Editing a minibinder against a tRNA-binding domain

The surface this binder covers is made of strands, loops and a short stretch of helix, with nonpolar side chains lying among acidic and basic ones. It belongs to the tRNA-binding domain of the phenylalanine--tRNA ligase beta subunit from Syntrophus aciditrophicus.

The target sequence is: GPSFSNVVVARIIALRRHPNADKLSLCEVTTGDETLPIVCGAPNIHVGDVVPLARIGAEIPGGYTIKRSKIRGELSEGMLCSEEELGIGEDTTGVMILPPNLPLGEDLA

The starting design, a helical minibinder of 76 residues, is: MTREEIKKAMEDILEKAMKENKFSFNIELQLFSQLVDDAENGEFDEEKAAILYKNLARVLPEETIEKLKELLEMLQ

Structure prediction before any mutation:
Amino acid sequence: GPSFSNVVVARIIALRRHPNADKLSLCEVTTGDETLPIVCGAPNIHVGDVVPLARIGAEIPGGYTIKRSKIRGELSEGMLCSEEELGIGEDTTGVMILPPNLPLGEDLA
Amino acid sequence: MTREEIKKAMEDILEKAMKENKFSFNIELQLFSQLVDDAENGEFDEEKAAILYKNLARVLPEETIEKLKELLEMLQ
């Protein structure tokens, strides 16, 4: 079976620079049913991108679970994933960018 | 050092890693946040810490990793 769980198709609908960290982005990310705040450290994302969202409780390769976090004072309710982080490829470019026609909320596992 | 000063020093190290890193850094942000929360509750997940240090060693010198270890211990 897949090496990850609770990773779904999502879209970035708003993006701004973290007020206290130049390399961090504050994202609003939608799964279709809900919109979540996500702090992201990848350099390659833009509003409109369709991306893998690991929800709170997601299991990721390496044996650990995604939890609600506060990063430089900003709330993050999940994690946007690279190919390397999902164990499905080498990631030299950042967050995996998915085909834009995928249904939001679809389980990628 | 106060707990706030320790946390700021740790965040500055993480920011240094992010400036040197050209790849996704999101698992490292998760691990860092979880380890700080654990430490503030008097807890320490050795496996989680080992993964973070291994990953940060790809972009930070060993000296900086040792400083991060010291700061995390002080926070506990």
């Amino acid at each position: 079976g897949p090496s990850f769980s609770n990773v779904v198709v999502a879209r970035i609908i708003a993006l701004r620079r973290h007020p206290n960290a130049d390399k961090l982005s504050l994202c609003e990310v939608t799964t279709g049913d809900e919109t979540l705040p996500i702090v992201c450290g990848a350099p390659n994302i833009h509003v409109g991108d369709v991306v893998p969202l690991a929800r709170i409780g997601a299991e990721i390769p390496g044996g650990y679970t995604i939890k609600r976090s506060k990063i430089r004072g900003e709330l993050s309710e999940g994690m946007l994933c690279s190919e390397e982080e999902l164990g499905i490829g080498e990631d030299t470019t950042g967050v995996m960018i998915l085909p834009p026609n995928l249904p939001l909320g679809e389980d990628l596992a | 050092m106060t707990r706030e000063e320790i946390k700021k020093a740790m965040e500055d190290i993480l920011e240094k890693a992010m400036k040197e890193n050209k790849f996704s850094f999101n698992i490292e942000l998760q691990l860092f946040s979880q380890l700080v929360d654990d430490a503030e509750n008097g807890e320490f997940d050795e496996e989680k810490a080992a993964i973070l240090y291994k990953n940060l060693a790809r972009v930070l010198p060993e000296e900086t990793i040792e400083k991060l270890k010291e700061l995390l211990e002080m926070l506990q």

All structures and outcomes here come from computation, and none from experiment. Each variant is built on and compared with the best design so far, called the reference, which is initially the starting design.

What happens when S33R puts arginine into the binder's second helix? Computed binding goes down. S33 only grazes target S69, K70 and I71, and arginine merely brushes the first two, while binder L29 loses its packing against target L24. A long, positive side chain may be a poor match beside target K70. The starting design remains the reference.

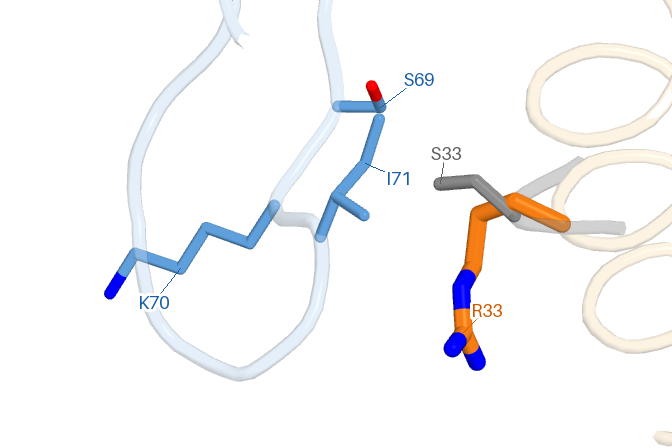
S33R beside target S69, K70 and I71, with the old side chain gray, the new one orange and target residues blue. Here and below, any dashes link polar atoms that lie close in one sampled model; some don't hold up in repeat predictions, and the text doesn't count them.

How does Q30H, in the same helix, fare? It is predicted to be tolerated, ranking about level with the reference. Q30 lies against target I66 and M79 and hydrogen bonds to the backbone of target K67. Histidine keeps M79 but exchanges the others for packing on target Y64 and I71, and binder S24 loses contact with target G94. Gains and losses appear to cancel, and Q30 stays.

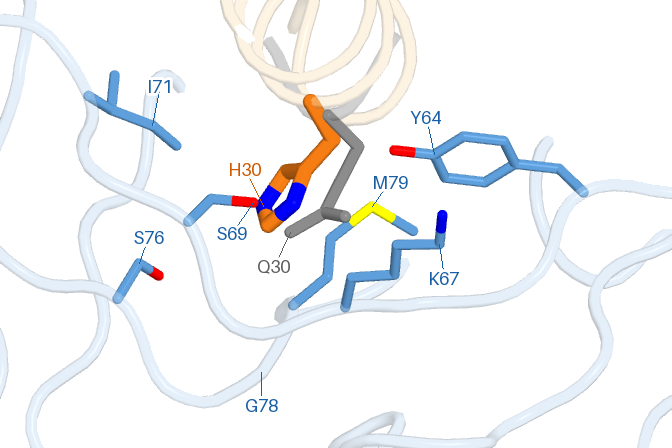
Q30H among target Y64, K67, I71 and M79.

What does N55R do in the third helix? This variant ranks higher. N55 has no lasting contact with the target, whereas arginine forms a salt bridge with target E84, probably because it offers both reach and the opposite charge. Binder M18 and K22 also gain packing against target G41 and T93, respectively. N55R joins the reference.

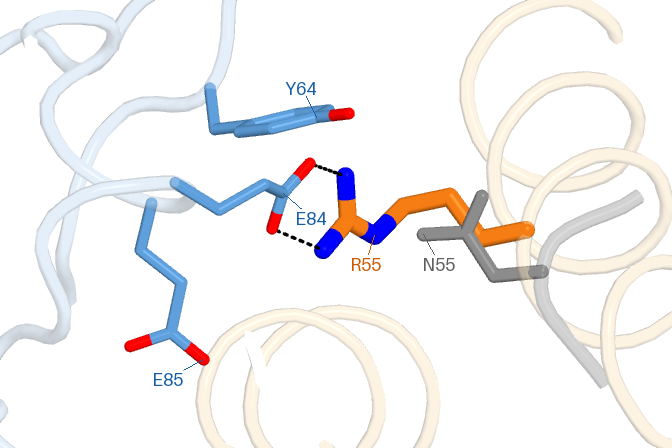
N55R near target Y64, E84 and E85.

What if E15K in the first helix is combined with Q34E in the second? The pair is disfavored by the calculation. E15 touches target A21 and forms a salt bridge with target R72, but lysine, which shares arginine's charge, finds no stable partner. At position 34, glutamate keeps the packing on target K67 and trades a hydrogen bond to the target T65 backbone for bonding and packing with target Y64. The lost salt bridge is a plausible cause, though neither edit is isolated. Both are dropped.

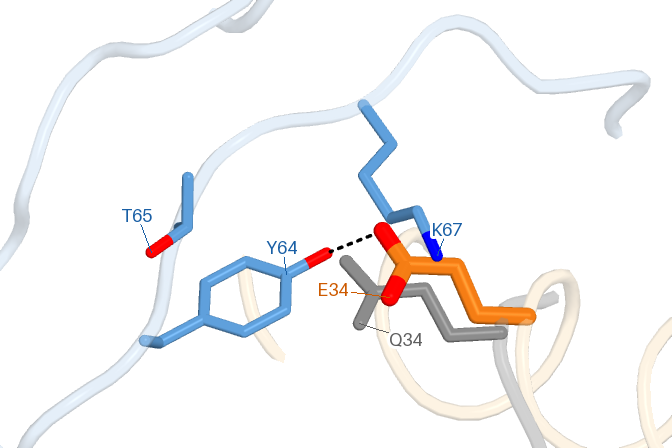
Q34E with target Y64, T65 and K67.

How does Q34N with R55Y compare? It gives a poorer predicted binder. The shorter N34 hydrogen bonds to target Y64 in place of the contacts with target T65 and K67, and binder Q30 loses its bond to the K67 backbone. Uncharged Y55 scarcely reaches target E84 and cannot maintain the salt bridge. Either edit could be responsible, and the reference keeps Q34 and R55.

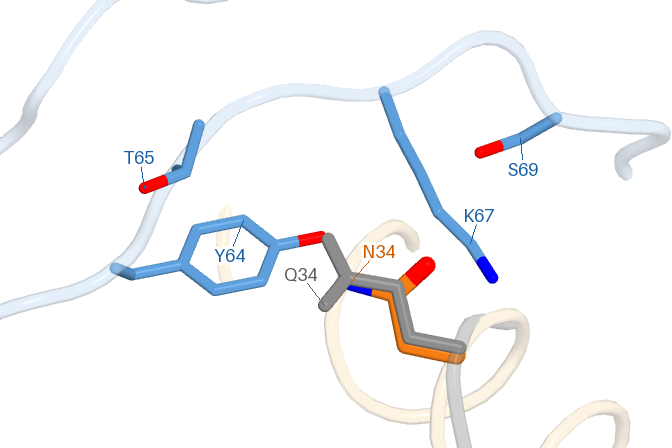
Q34N beside target Y64, T65, K67 and S69.

What comes of E11D in the first helix together with I51K in the third? Computed binding goes up. Aspartate preserves glutamate's packing and salt bridge with target R72, and binder K8 no longer sits near that like charge. K51 lies against target Y64, as isoleucine does, and adds hydrogen bonds to the backbone of target G62 and G63. Binder R55 also settles against Y64. Lysine's nonpolar stem and polar tip seem suited to a ring beside exposed backbone, but the gain belongs to the pair, and both edits are carried forward.

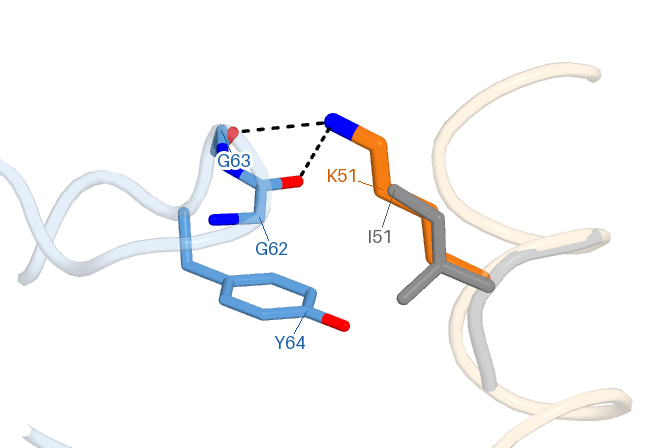
I51K next to target G62, G63 and Y64.

What is the effect of F25Y, in the loop before the second helix, plus L29A within that helix? The combination is predicted to be severely damaging. F25 makes only glancing contact with target E85, and tyrosine holds none. L29 rests on target L24 and I71, while alanine reaches only I71, and binder Q30 comes away from target M79. Lost nonpolar packing is a likely explanation, although F25Y may contribute. Neither edit is kept.

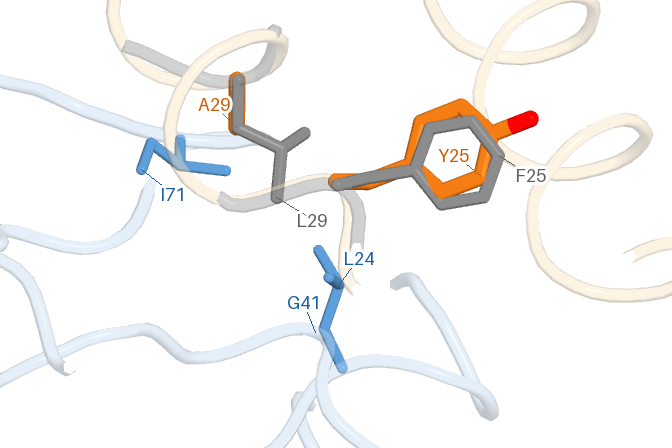
L29A and F25Y with target L24, G41 and I71.

Where does a variant with D11I and L29E rank? It ranks lower. I11 still touches target R72 but cannot form the salt bridge. E29 makes its own bridge to R72 and retains target I71, yet loses target L24. Binder M18 also parts from target G41, and binder Q30 from target S69 and M79. Moving the acid to position 29 apparently fails to repay these losses, so the reference stands.

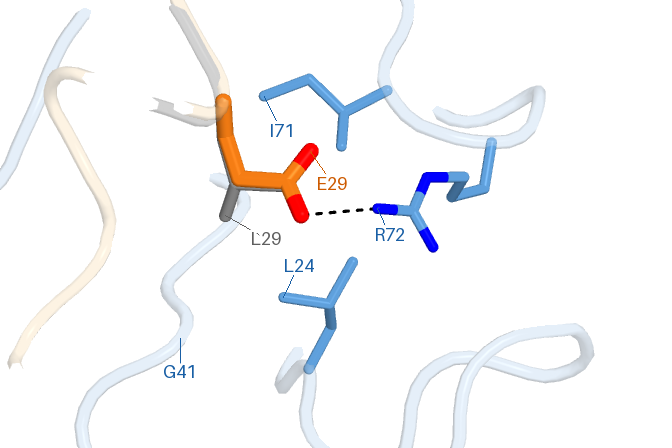
L29E among target L24, G41, I71 and R72.

How does the calculation judge I27Y, in the second helix, with K51T? It disfavors them. Tyrosine retains isoleucine's contacts with target Y64, M79 and E85, adding packing on target I60 and a hydrogen bond to the Y64 backbone. Binder K48 also gains contact with Y64. However, T51 touches Y64 without bonding to target G62 and G63, binder S24 loses its bond to target E85, and binder R55 leaves Y64. The losses seem to outweigh the additions, and both edits are discarded.

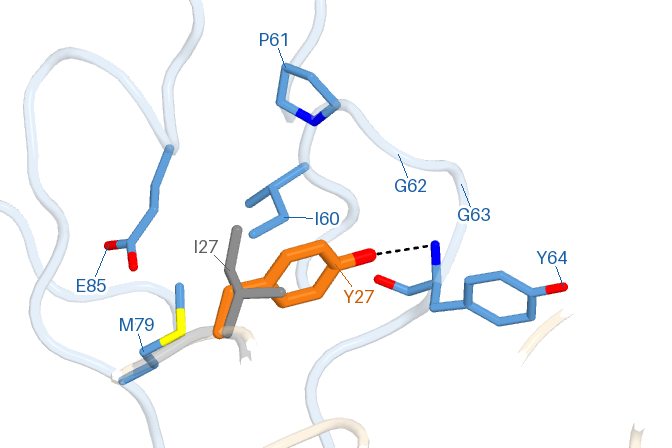
I27Y near target I60, Y64, M79 and E85.

What about K51F alone? Computed binding goes down. Phenylalanine rests on target G62, giving up lysine's backbone hydrogen bonds and its packing against target Y64. Binder I27 exchanges Y64 for target I60, while binder Q30 abandons its bonds to target K67 and S69 for contact with Y64. This suggests that position 51 benefits from a long hydrogen bond donor, and K51 stays.

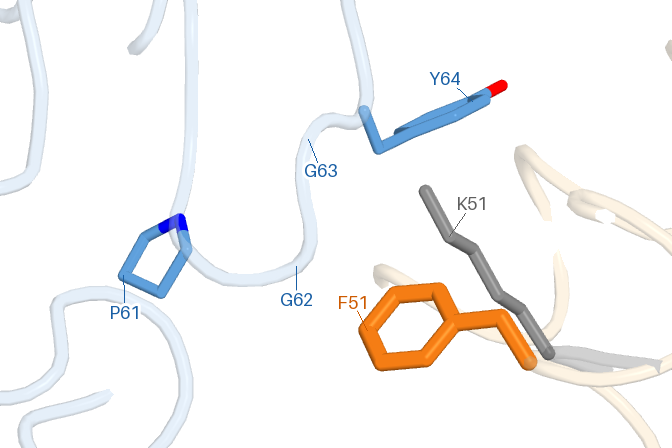
K51F beside target P61, G62, G63 and Y64.

What follows from F23Q, in the loop after the first helix? The edit is predicted to be advantageous. Both side chains lie against target T92, so the new contacts arise nearby: binder F25 gains a backbone-to-backbone hydrogen bond with target G41, and binder N26 packs against the same glycine. Replacing the bulky ring with a flexible, polar side chain may let the loop sit more closely. This variant becomes the reference.

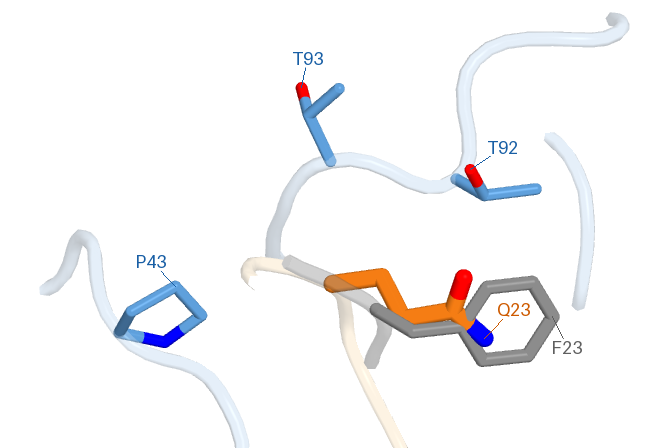
F23Q with target P43, T92 and T93.

How does K7S, in the first helix, affect the design? Computed binding is essentially unchanged. Neither lysine nor serine makes a persistent contact with the target here, which probably explains why size and charge matter little. The edit is not adopted.

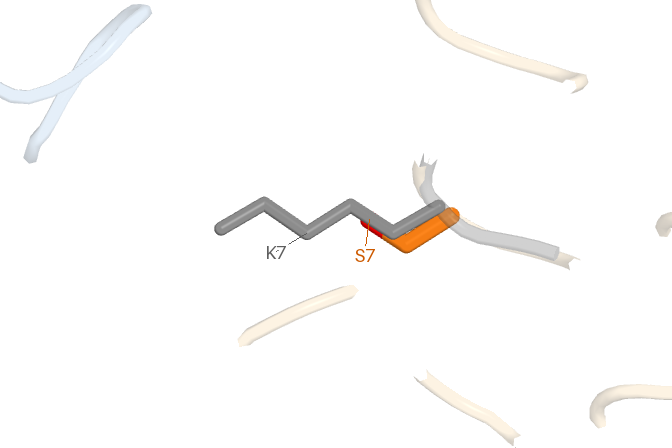
K7S, with no target residue close enough to be drawn.

What happens with K19E in the first helix and S24N in the following loop? The result is a poorer predicted binder. E19 touches target K23, as lysine does, but forms no salt bridge despite the opposite charge. N24 keeps serine's contacts with target E85, T92 and G94 and adds target A42, while binder Q23 gains a hydrogen bond to T92. Binder N26, however, loses its packing on target G41 and its backbone bond to E85. That disturbance may be the cost, though it cannot be assigned to either edit. Neither is retained.

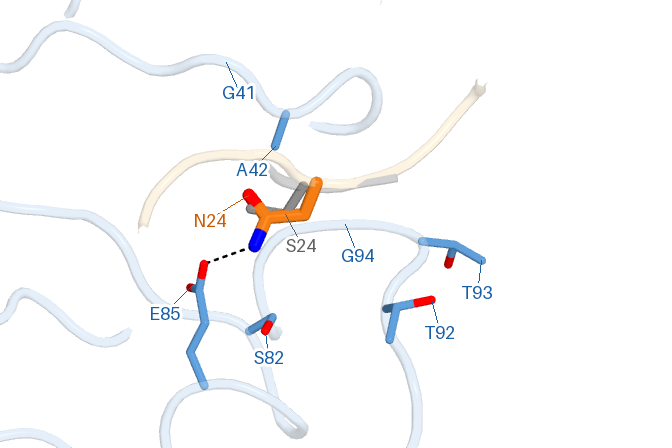
S24N among target A42, E85, T92 and G94.

And if K19E is paired with P61D, in the loop after the third helix? This pair is predicted to be tolerated, with no clear gain or loss. Position 19 again keeps its packing on target K23, and neither proline nor aspartate at position 61 engages the target. Binder M18 loses contact with target G41, apparently at little net cost. The reference is unchanged.

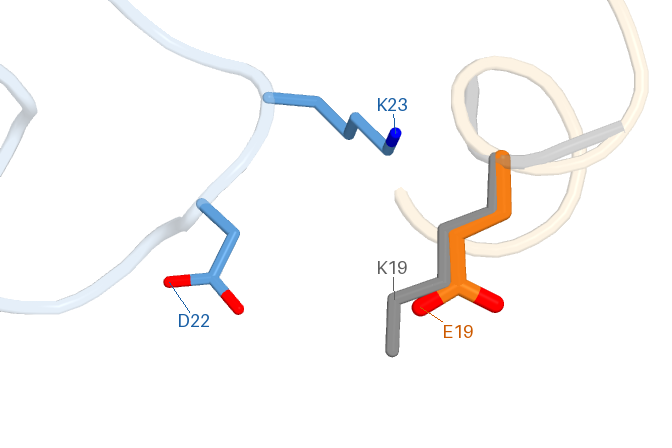
K19E beside target D22 and K23.

How do E15V in the first helix and L31H in the second fare together? They rank far lower. Valine escapes the like charge of target D22 and touches target A21 and R72, but forfeits the salt bridge to R72. H31 stays against target Y64, offering a more polar surface than leucine. Binder F25 loses its bond to target G41, binder N26 its packing there, and binder L29 its contact with target L24. Lost charge pairing and poorer packing may both contribute, and both edits are dropped.

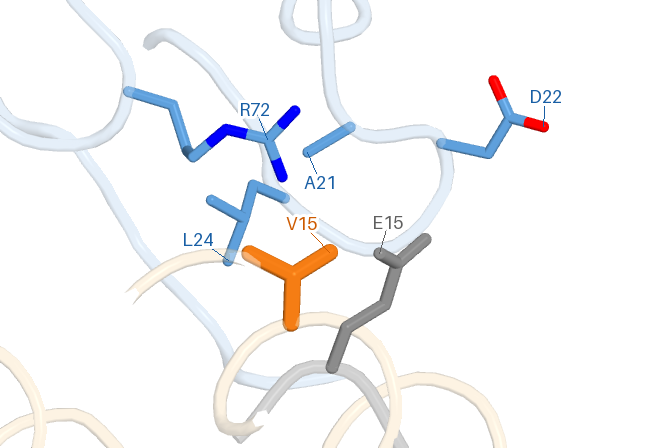
E15V with target A21, D22, L24 and R72.

What does K19E do by itself? It is disfavored by the calculation. Lysine packs against target K23, which glutamate now only skims. Binder M18 and N26 lose their packing on target G41, and binder R58 its salt bridge to target E84. These indirect losses may account for the drop, so S24N need not explain the earlier one. The contacts do not show why adding P61D makes the edit tolerable. K19 stays.

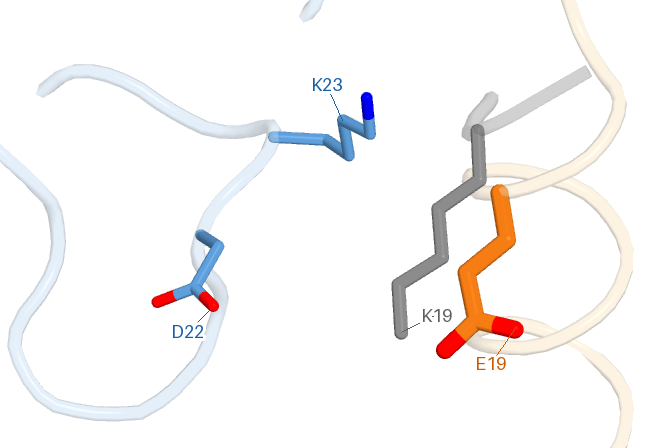
K19E as a single edit, near target D22 and K23.

The best design overall carries E11D, F23Q, I51K and N55R. It is a far better predicted binder than the starting design, and its interface is modelled with confidence.

Its sequence is: MTREEIKKAMDDILEKAMKENKQSFNIELQLFSQLVDDAENGEFDEEKAAKLYKRLARVLPEETIEKLKELLEMLQ

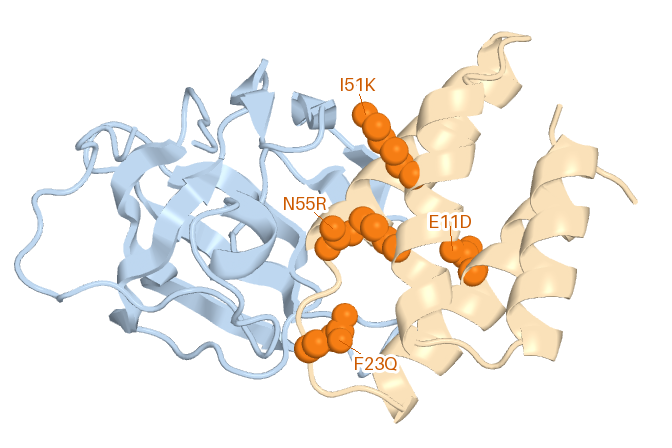
The whole final complex, with the target pale blue, the binder pale orange and the side chains that differ from the start as orange spheres.

The predictions favor a binder with a nonpolar center: I27 against target Y64 and M79, L29 across target L24 and I71, and L31 on Y64. Around it, they favor acids at binder positions 11 and 15 for target R72, arginine at 55 alongside R58 for target E84, and lysine at 51 for the backbone of target G62 and G63. Glutamine is preferred to phenylalanine at binder position 23, and binder S24, N26, Q30 and Q34 supply hydrogen bonds, largely to the target's backbone.

The calculation disfavors arginine at binder position 33, phenylalanine at 51 and, on its own, glutamate at 19. On the less direct evidence of paired edits, it also argues against shrinking or charging L29, making L31 polar, or removing the charges at 11, 15 and 55. Added contacts tend to be favored when they leave the existing packing and hydrogen bonds intact.